The starting design is an antibody Fv that sits across two helical stretches of large ribosomal subunit protein uL24 from Thermococcus kodakarensis. Every structure and outcome here is a computed prediction, not a laboratory measurement.

Target sequence: MKLDMKQPRKQRKFLYNAPLHLRGKIMSAPLSKELREKYGVRNLPIRVGDKVKVMRGDFKGVEGKVVEVDLRRYRIHVEGVTHKKTDGTEVFYPLHPSNVMIVELNLEDEKREKIIERRAA

Starting design: VH: QVQLVQSGAEVKKPGASVKVSCKASGYTFTSYDIHWVRQAPGQGLEWMGYIRPSDGYTKYNEKFKGKATMTSDTSASTAYMELSSLRSDDTAVYYCARYSFLLQTYDYWGQGTTVTVSS VL: DIVMTQSPSTLSASVGDRVTITCKASQSIYNFLAWYQQKPGKAPKLLISDASNLQSGVPSRFSGSGSGTEFTLTISSLQPDDFATYFCQQSIRGRATFGQGTKLEIK

The predicted pose of the binder on its target:
């Protein structure tokens, strides 16, 4: 039995039970070509304040800053990526990191800068 | 208050060696690579190589392999560059500079050390 | 190696002039370009990183633009302190190469 022998129940259980440090790692997105050339890394865990471009779905092509990273639901919220609820209130449309590309990094945290430098080595 | 202070000018004869020092202050020395750049009289800037003080890793411009040796002393927050088998065309000002990985460039420079090689 | 070519080699201008210095790369360096000012007998001073990011303490009359292979440094209203030599530099992944320099002289 080799047909895409992913076991969805086991994967869901793993994601549900994963500790926070591992969830951050799972919440990675690819860097733009420009950023890959600059820093020498291909993917990074998404942080609040990163600028991302939506690569697929109804919001494809939209760029905006990440305003929230939800490690419980494995979703991010991005400026300008919203929809209206039935009562008319505007709420974020949650995105999965696999559907976005980082185009600008938030490097206000010096620890992140050093983490990137170490990975590039 | 980041500062790189280099050793004084040197006058040498052909065939001698010289060791230039670059003392860093105002930042964590092991957090930044130190690059060496030379400027021959009336000419532009030429990259020679760097040292990473945290682990002693070095990388040299091919032109200077065998000519330059870069070391550091983390307890003294000091980088060194030794030039061997000096020739008259080694006459130049030698700068150390701190490399910022974030900026991908040099944010602070030493004052330069003039090395004069006269036959 | 990426060759950096500046133009002009020498530029004569008066206080108050707007001046522009051009730097060309032999291949794309995206926006990974720095500009330096160097006065006689002094070390280079970083003015601009990433083509357009003005360093702290550098007067706002300095600006940079460009991407790919062509870049410009502009001084909007030249001051007496601005007469110096200017270098562009790329250092993708820590391998620096410099332009040959542009000497900015008083007319």
């Amino acid at each position: 039995m080799k047909l895409d022998m992913k076991q969805p129940r086991k994967q869901r259980k793993f994601l549900y039970n994963a500790p926070l440090h591992l969830r951050g790692k799972i919440m990675s997105a690819p860097l733009s070509k420009e950023l890959r050339e600059k820093y020498g890394v291909r993917n990074l865990p998404i942080r609040v304040g990163d600028k991302v471009k939506v690569m697929r779905g109804d919001f494809k092509g939209v760029e905006g800053k990440v305003v929230e990273v939800d490690l419980r639901r494995y979703r991010i919220h991005v400026e300008g990526v919203t929809h209206k609820k039935t009562d008319g209130t505007e709420v974020f449309y949650p995105l999965h990191p696999s559907n976005v590309m980082i185009v600008e990094l938030n490097l206000e945290d010096e620890k992140r800068e050093k983490i990137i430098e170490r990975r590039a080595a | 208050q980041v500062q790189l202070v280099q050793s004084g000018a040197e006058v040498k004869k052909p065939g001698a060696s010289v060791k230039v020092s670059c003392k860093a202050s105002g930042y964590t020395f092991t957090s930044y690579d130190i690059h060496w750049v030379r400027q021959a009289p009336g000419q532009g800037l030429e990259w020679m190589g760097y040292i990473r003080p945290s682990d002693g890793y070095t990388k040299y411009n091919e032109k200077f392999k065998g000519k330059a040796t870069m070391t550091s002393d983390t307890s003294a927050s000091t980088a060194y560059m030794e030039l061997s088998s000096l020739r008259s065309d080694d006459t130049a000002v030698y700068y150390c500079a701190r490399y910022s990985f974030l900026l991908q460039t040099y944010d602070y420079w030493g004052q330069g050390t003039t090395v004069t090689v006269s036959s | 190696d990426i060759v950096m070519t500046q133009s002009p080699s020498t530029l004569s201008a008066s206080v108050g002039d707007r001046v522009t210095i051009t730097c060309k790369a032999s291949q794309s360096i995206y926006n990974f370009l720095a500009w330096y000012q160097q006065k006689p007998g002094k070390a280079p001073k970083l003015l601009i990183s990433d083509a357009s990011n003005l360093q702290s303490g550098v007067p706002s009359r300095f600006s940079g633009s460009g991407s790919g292979t062509e870049f410009t440094l502009t001084i909007s209203s030249l001051q007496p302190d601005d007469f110096a030599t200017y270098f562009c530099q790329q250092s993708i992944r820590g391998r620096a190469t410099f332009g040959q320099g542009t000497k900015l002289e008083i007319k």

Residues are numbered sequentially along each chain. In CDR-H3, heavy Phe101 rests against target Tyr39, Ile116, Glu117 and Ala120, while heavy Leu102 meets target Leu107. Target Lys38 is held by heavy Gln104, light Phe32 and a salt bridge from light Asp50. Light Tyr30 and Phe32 cover target Glu34 and Glu37, and heavy Ser31 makes a backbone hydrogen bond to target Lys114.

Trial 1 is heavy S100F, replacing a CDR-H3 serine that has no steady contact with the target. The predicted effect on binding is slightly favorable, and this becomes the running best. Phe100 only grazes target Glu113, but heavy Leu102 gains contact with target Tyr39, so the ring may help by settling the loop.

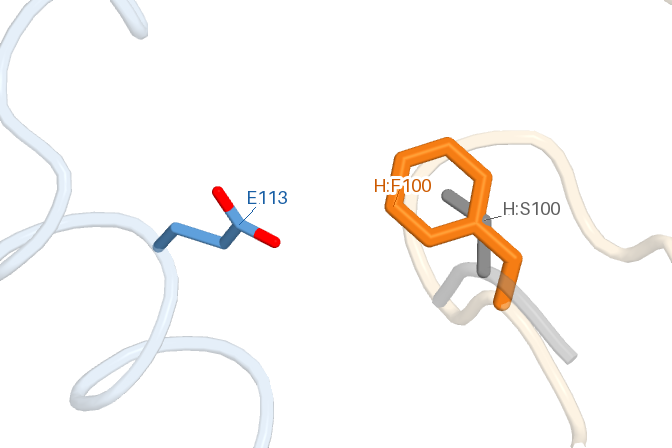
Heavy S100F beside target Glu113, with the old side chain gray, the new one orange and the target blue. In every panel, a dashed line is a polar contact in that particular model; the discussion ignores those that don't recur across predictions.

Trial 2 pairs heavy F101L with light Q55E. Phe101 lies against target Tyr39, Ile116, Glu117 and Ala120, whereas Gln55 has no lasting contact. The model expects binding to fall sharply, and the pair is dropped. The antibody cannot be placed reliably, so there are no contacts to show whether the smaller side chain, the added charge or their combination is responsible.

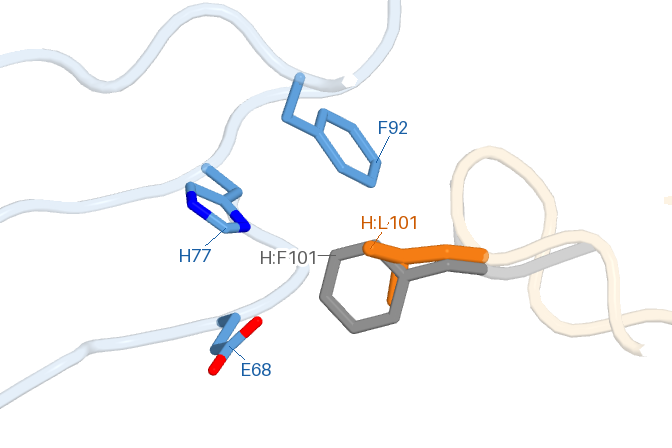
Heavy F101L, with the earlier binder superimposed, near target Glu68, His77 and Phe92.

Trial 3 combines heavy R52I/Q104E with light D50E. Arg52 skims target Glu117, Arg118 and Ala121, Gln104 hydrogen-bonds to the backbone of target Lys38, and Asp50 pairs with that lysine's charge. The prediction is severely impaired binding, so the running best stands. No dependable pose emerges. Changing two partners of Lys38 together may disturb its fit, though no mutation is tested alone.

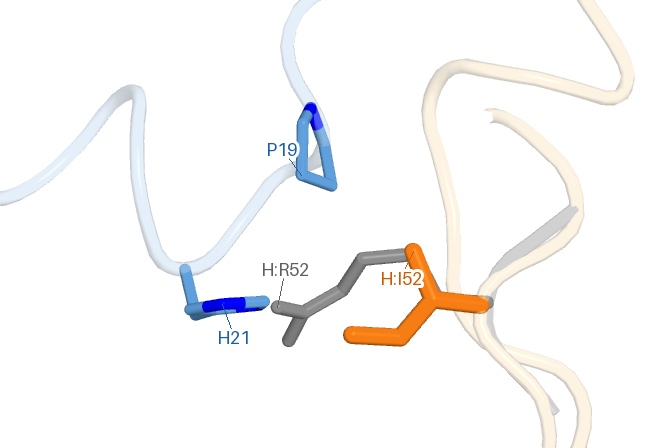
Heavy R52I, with the earlier binder superimposed, near target Pro19 and His21.

Trial 4 makes heavy Y32R/F101I and light Y30S. Tyr32 has no steady partner, Phe101 spans target Tyr39 and the helix around Ile116, and Tyr30 leans on target Glu34. The predicted effect is favorable, and all three mutations carry forward.

Heavy Arg32 now forms a salt bridge with target Glu113, and heavy Arg52 gains one with Glu117. Heavy Ile101 fits against target Glu113, Ile116 and Glu117, while light Ser30 still meets Glu34. Matching positive charges to this acidic helix is a plausible source of the gain, but the credit belongs to the set.

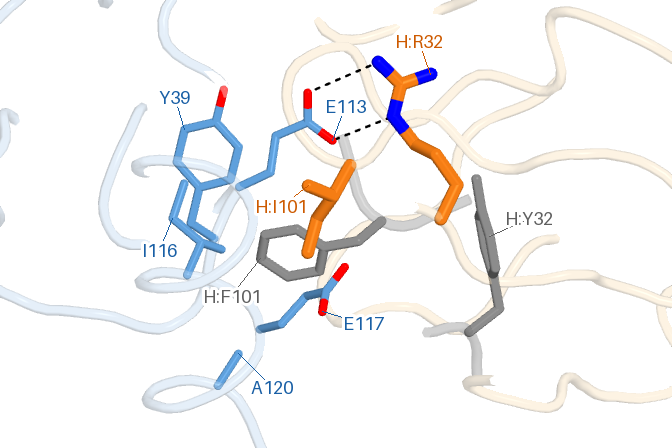
Heavy Y32R/F101I among target Tyr39, Glu113, Ile116, Glu117 and Ala120.

Trial 5, heavy R32K, exchanges the arginine that bridges to target Glu113. The model expects binding to hold, and the running best keeps arginine. Lysine makes the same salt bridge, suggesting that the charge matters more than the shape of the group carrying it.

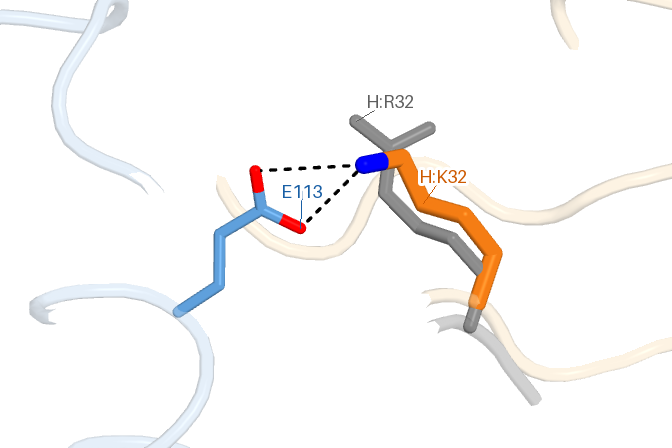
Heavy R32K next to target Glu113.

Trial 6 joins heavy D33N with light I92F. Asp33 sits near the like charge of target Glu117, and Ile92 brushes target Glu37 and Lys38. Predicted binding is slightly impaired, and neither mutation is kept. Asn33 hydrogen-bonds to Glu117 and Phe92 presses against Glu37 and Lys38. However, heavy Arg52 loses its salt bridge and heavy Thr30 loses its backbone hydrogen bond to target Lys114, which may outweigh the local gains.

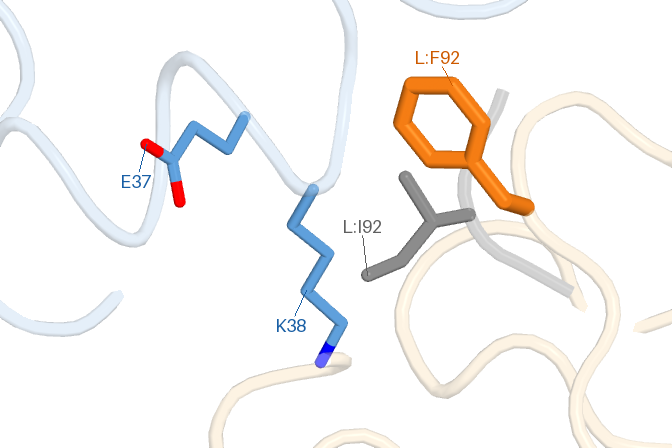
Light I92F beside target Glu37 and Lys38.

Trial 7 is light F32Q, replacing a ring that lies on target Glu34, Leu35 and Lys38. The computed effect on binding is about neutral, and phenylalanine stays. Glutamine retains only the Lys38 contact, so the ring's other contacts may contribute little.

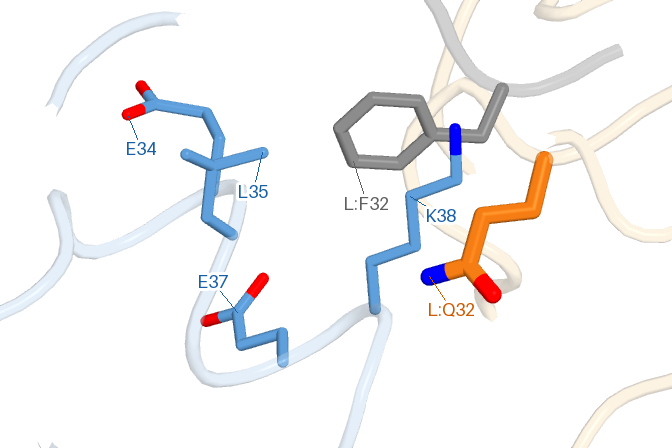
Light F32Q with target Glu34, Leu35, Glu37 and Lys38.

Trial 8 brings together heavy R52Y and light S30K/D50Y. Arg52 bridges to target Glu117, Ser30 touches target Glu34, and Asp50 bridges to target Lys38. Binding is expected to fall steeply, and the set is discarded. The model finds no convincing placement. Removing the charged partners of two salt bridges is a likely cause, although their separate costs are unknown.

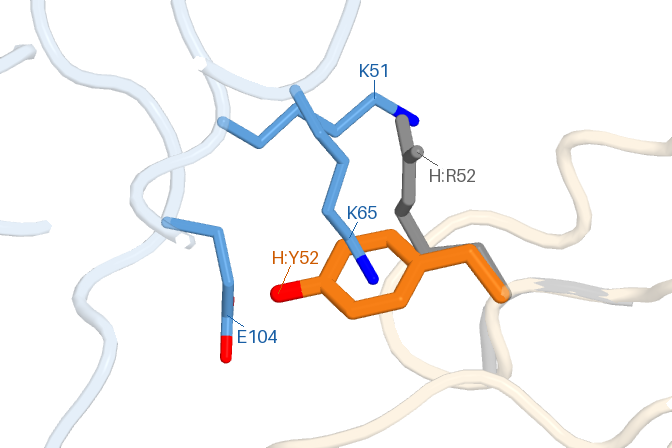
Heavy R52Y, with the earlier binder superimposed, near target Lys51, Lys65 and Glu104.

Trial 9 tests heavy I101L/Q104R with light S30Y. On the target, Ile101 contacts Glu113, Ile116 and Glu117, Gln104 holds Lys38, and Ser30 meets Glu34. The model reports greatly impaired binding, leaving the running best unchanged. The pose is too uncertain to explain the loss, and a result for three mutations need not apply to each.

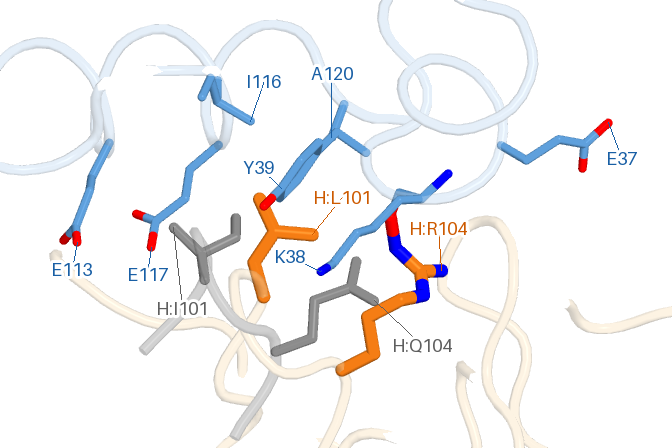
Heavy I101L/Q104R with target Lys38, Tyr39, Glu113, Ile116 and Glu117.

Trial 10 is heavy R32Y/D33N, changing the arginine paired with target Glu113 and the aspartate near target Glu117. The predicted effect is strongly detrimental, and both are left behind. No reliable structure results. Since D33N was part of only a slight decline in trial 6, suspicion falls mainly on losing the positive charge at heavy position 32.

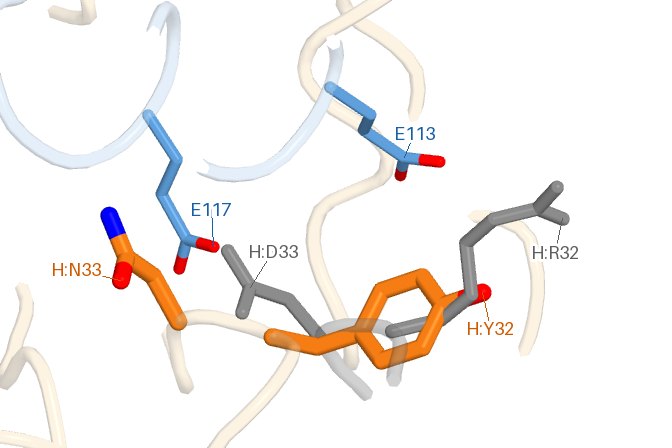
Heavy R32Y/D33N beside target Glu113 and Glu117.

Trial 11, heavy S31D, alters a CDR-H1 serine in glancing contact with target Glu113, Lys114 and Glu117. The model expects binding to fall, so serine stays. Asp31 makes a salt bridge and a backbone hydrogen bond to Lys114, and new hydrogen bonds appear elsewhere. Yet the bridge from heavy Arg52 to Glu117 disappears, as do heavy Leu102's backbone bond to target Lys38 and light Phe32's contact with target Glu34. An acid so near two glutamates may shift the whole fit.

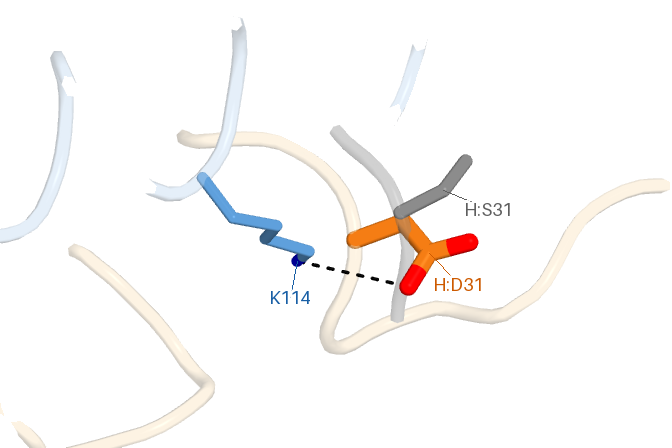
Heavy S31D next to target Lys114.

Trial 12 combines heavy R32K with light S30Y/I92L. Arg32 pairs with target Glu113, Ser30 touches target Glu34, and Ile92 just reaches target Glu37 and Lys38. Modelled binding is slightly improved, making this the running best. Lys32 keeps the bridge, Leu92 remains peripheral, and Tyr30 covers both Glu34 and Glu37. R32K was neutral alone, so the light chain mutations probably supply the gain, perhaps through tyrosine's broader surface.

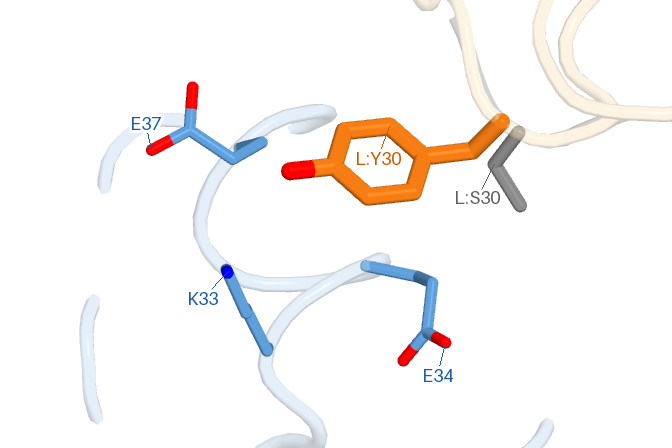
Light S30Y with target Lys33, Glu34 and Glu37.

Trial 13 is heavy L103Y, at a CDR-H3 leucine resting on target Leu107. The predicted effect on binding is detrimental, and leucine is retained. Tyrosine still meets Leu107, and a few contacts form elsewhere, but heavy Phe100 loses target Glu113 and heavy Ile101 loses both Glu113 and Ile116. The larger ring may lever the loop away from the helix.

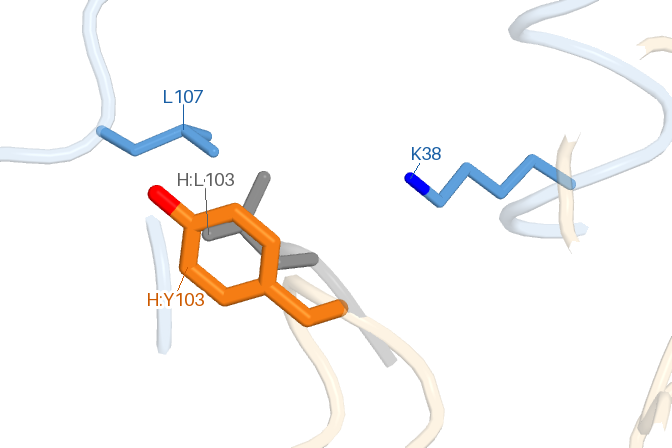
Heavy L103Y beside target Lys38 and Leu107.

Trial 14 makes heavy I101L/L103R/Q104K. Ile101 lies on target Glu113, Ile116 and Glu117, Leu103 on target Leu107, and Gln104 on target Lys38. The model expects binding to drop, so the running best stands.

Leu101 keeps those contacts and adds a backbone hydrogen bond to Glu113. Arg103 lies on Leu107, and Lys104 holds Lys38 while reaching target Tyr39. Heavy Lys32 and Phe100 also pick up target Glu110, although heavy Leu102 loses its backbone bond to Lys38. One possible cost is placing charged arginine against a hydrophobic leucine.

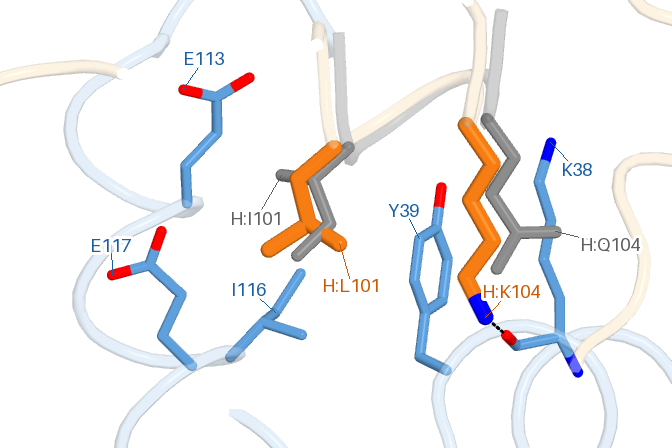
Heavy I101L/Q104K among target Lys38, Tyr39, Glu113, Ile116 and Glu117.

Trial 15 couples heavy K32Y/Q104F with light Y30S. Lys32 bridges to target Glu113, Gln104 hydrogen-bonds to the backbone of target Lys38, and Tyr30 covers target Glu34 and Glu37. The computed result is severely impaired binding, and nothing carries forward. Without a trustworthy pose the reason is tentative, but tyrosine cannot make the salt bridge and a phenylalanine side chain cannot donate the hydrogen bond.

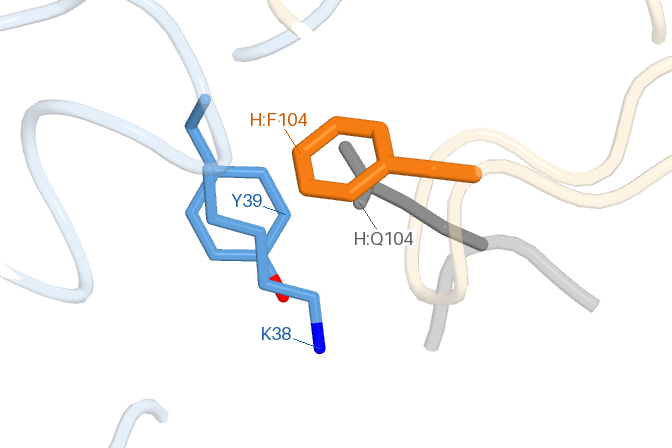
Heavy Q104F beside target Lys38 and Tyr39.

Trial 16 is heavy I101L/Q104K, changing the isoleucine on target Glu113, Ile116 and Glu117 and the glutamine on target Lys38. The predicted effect is strongly favorable, and this becomes the running best.

Both new residues preserve the old contacts. Heavy Leu101 and Leu102 gain backbone hydrogen bonds to Glu113, with Leu102 giving up its bond to Lys38, and heavy Lys32 and Phe100 reach target Glu110. The loop seems to seat better against the acidic helix, though the two mutations cannot be separated. This design differs from trial 14 only at heavy position 103, which isolates arginine there as the liability.

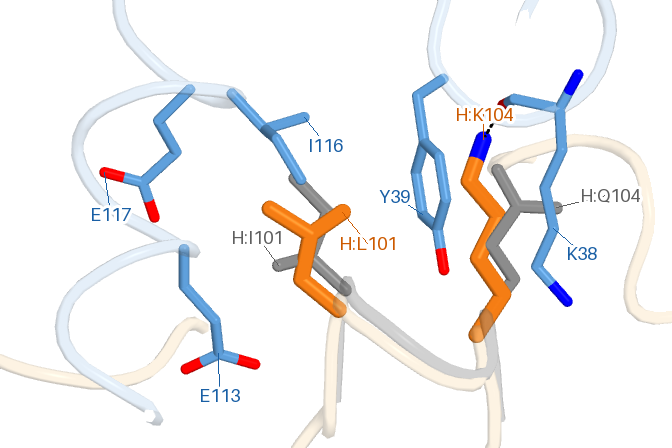
Heavy I101L/Q104K with target Lys38, Tyr39, Glu113, Ile116 and Glu117.

Trial 17 pairs heavy L102S with light F32D. Leu102 nestles against target Leu107 and Glu113 and makes backbone hydrogen bonds to Tyr39 and Glu113. Phe32 covers target Glu34, Leu35 and Lys38. The model expects binding to fall sharply, and both are dropped. The placement is uncertain, but serine would give up hydrophobic surface and aspartate would bring a negative charge near Glu34, and either could hurt.

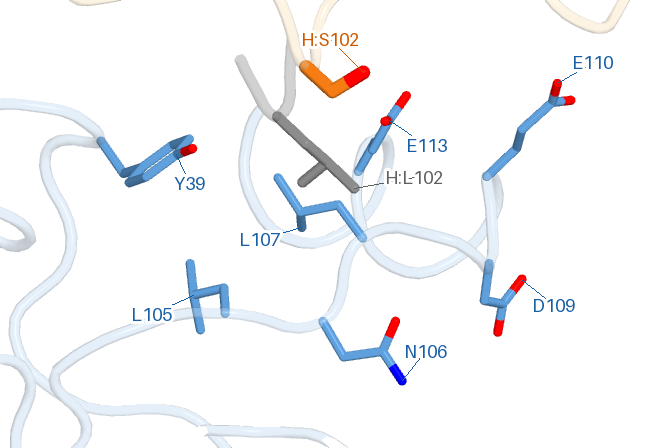
Heavy L102S with target Tyr39, Leu107, Glu110 and Glu113.

Trial 18 combines heavy S31R/L101K with light Y30N. Ser31 grazes target Glu113, Leu101 lies on target Glu113, Ile116 and Glu117, and Tyr30 covers target Glu34 and hydrogen-bonds to Glu37. Predicted binding is greatly impaired, so the running best stays. No clear pose is available to interpret. Burying lysine against Ile116 could be costly, but the other mutations may contribute.

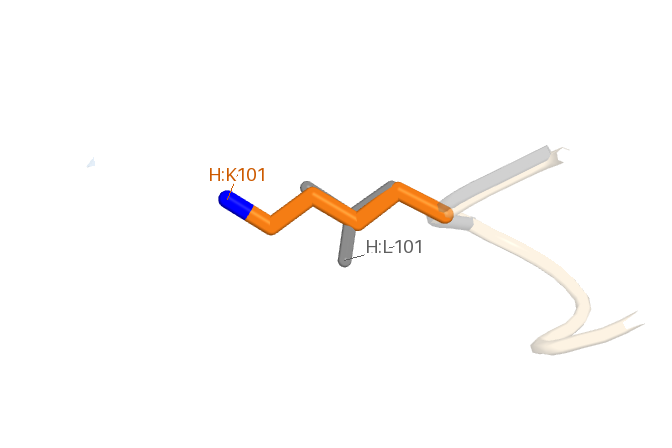
Heavy L101K, with the earlier binder superimposed.

The best design overall comes from trial 16. It carries heavy Y32K/S100F/F101L/Q104K and light I92L, and is predicted to bind far better than the start, with moderate confidence in the modelled interface.

Final design: VH: QVQLVQSGAEVKKPGASVKVSCKASGYTFTSKDIHWVRQAPGQGLEWMGYIRPSDGYTKYNEKFKGKATMTSDTSASTAYMELSSLRSDDTAVYYCARYFLLLKTYDYWGQGTTVTVSS VL: DIVMTQSPSTLSASVGDRVTITCKASQSIYNFLAWYQQKPGKAPKLLISDASNLQSGVPSRFSGSGSGTEFTLTISSLQPDDFATYFCQQSLRGRATFGQGTKLEIK

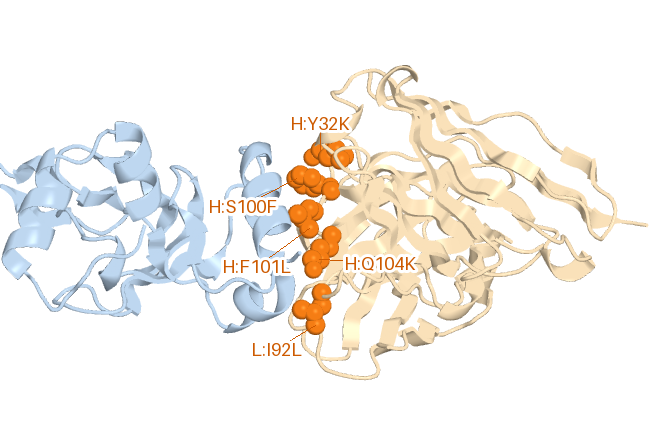
The whole final complex, with the target pale blue, the binder pale orange and side chains that differ from the start as orange spheres.

The predictions favor a binder that meets the target's acidic helix with positive charge. Lysine or arginine at heavy 32 pairs with target Glu113, with lysine also reaching Glu110 in the final design, and heavy Arg52 pairs with Glu117. Beside them, a hydrophobic run of heavy Phe100, Leu101, Leu102 and Leu103 covers target Leu107 and Ile116 while its backbone supplies hydrogen bonds. Leucine at heavy 101 does best alongside lysine at 104, and is not favored in every setting.

On the other helix, the favored designs surround target Lys38 with a hydrogen bond donor at heavy 104, lysine or glutamine, and aspartate at light 50. Light Tyr30 and Phe32 cover the surface around target Glu34, though serine and glutamine, respectively, are tolerated there.

The clearest things to avoid are tyrosine or arginine at heavy 103 and aspartate at heavy 31. Combinations that strip the charges from the salt bridges or put polar side chains at heavy 101 or 102 also fare poorly. Several variants gain contacts and still lose predicted binding, so each new contact needs weighing against those it displaces.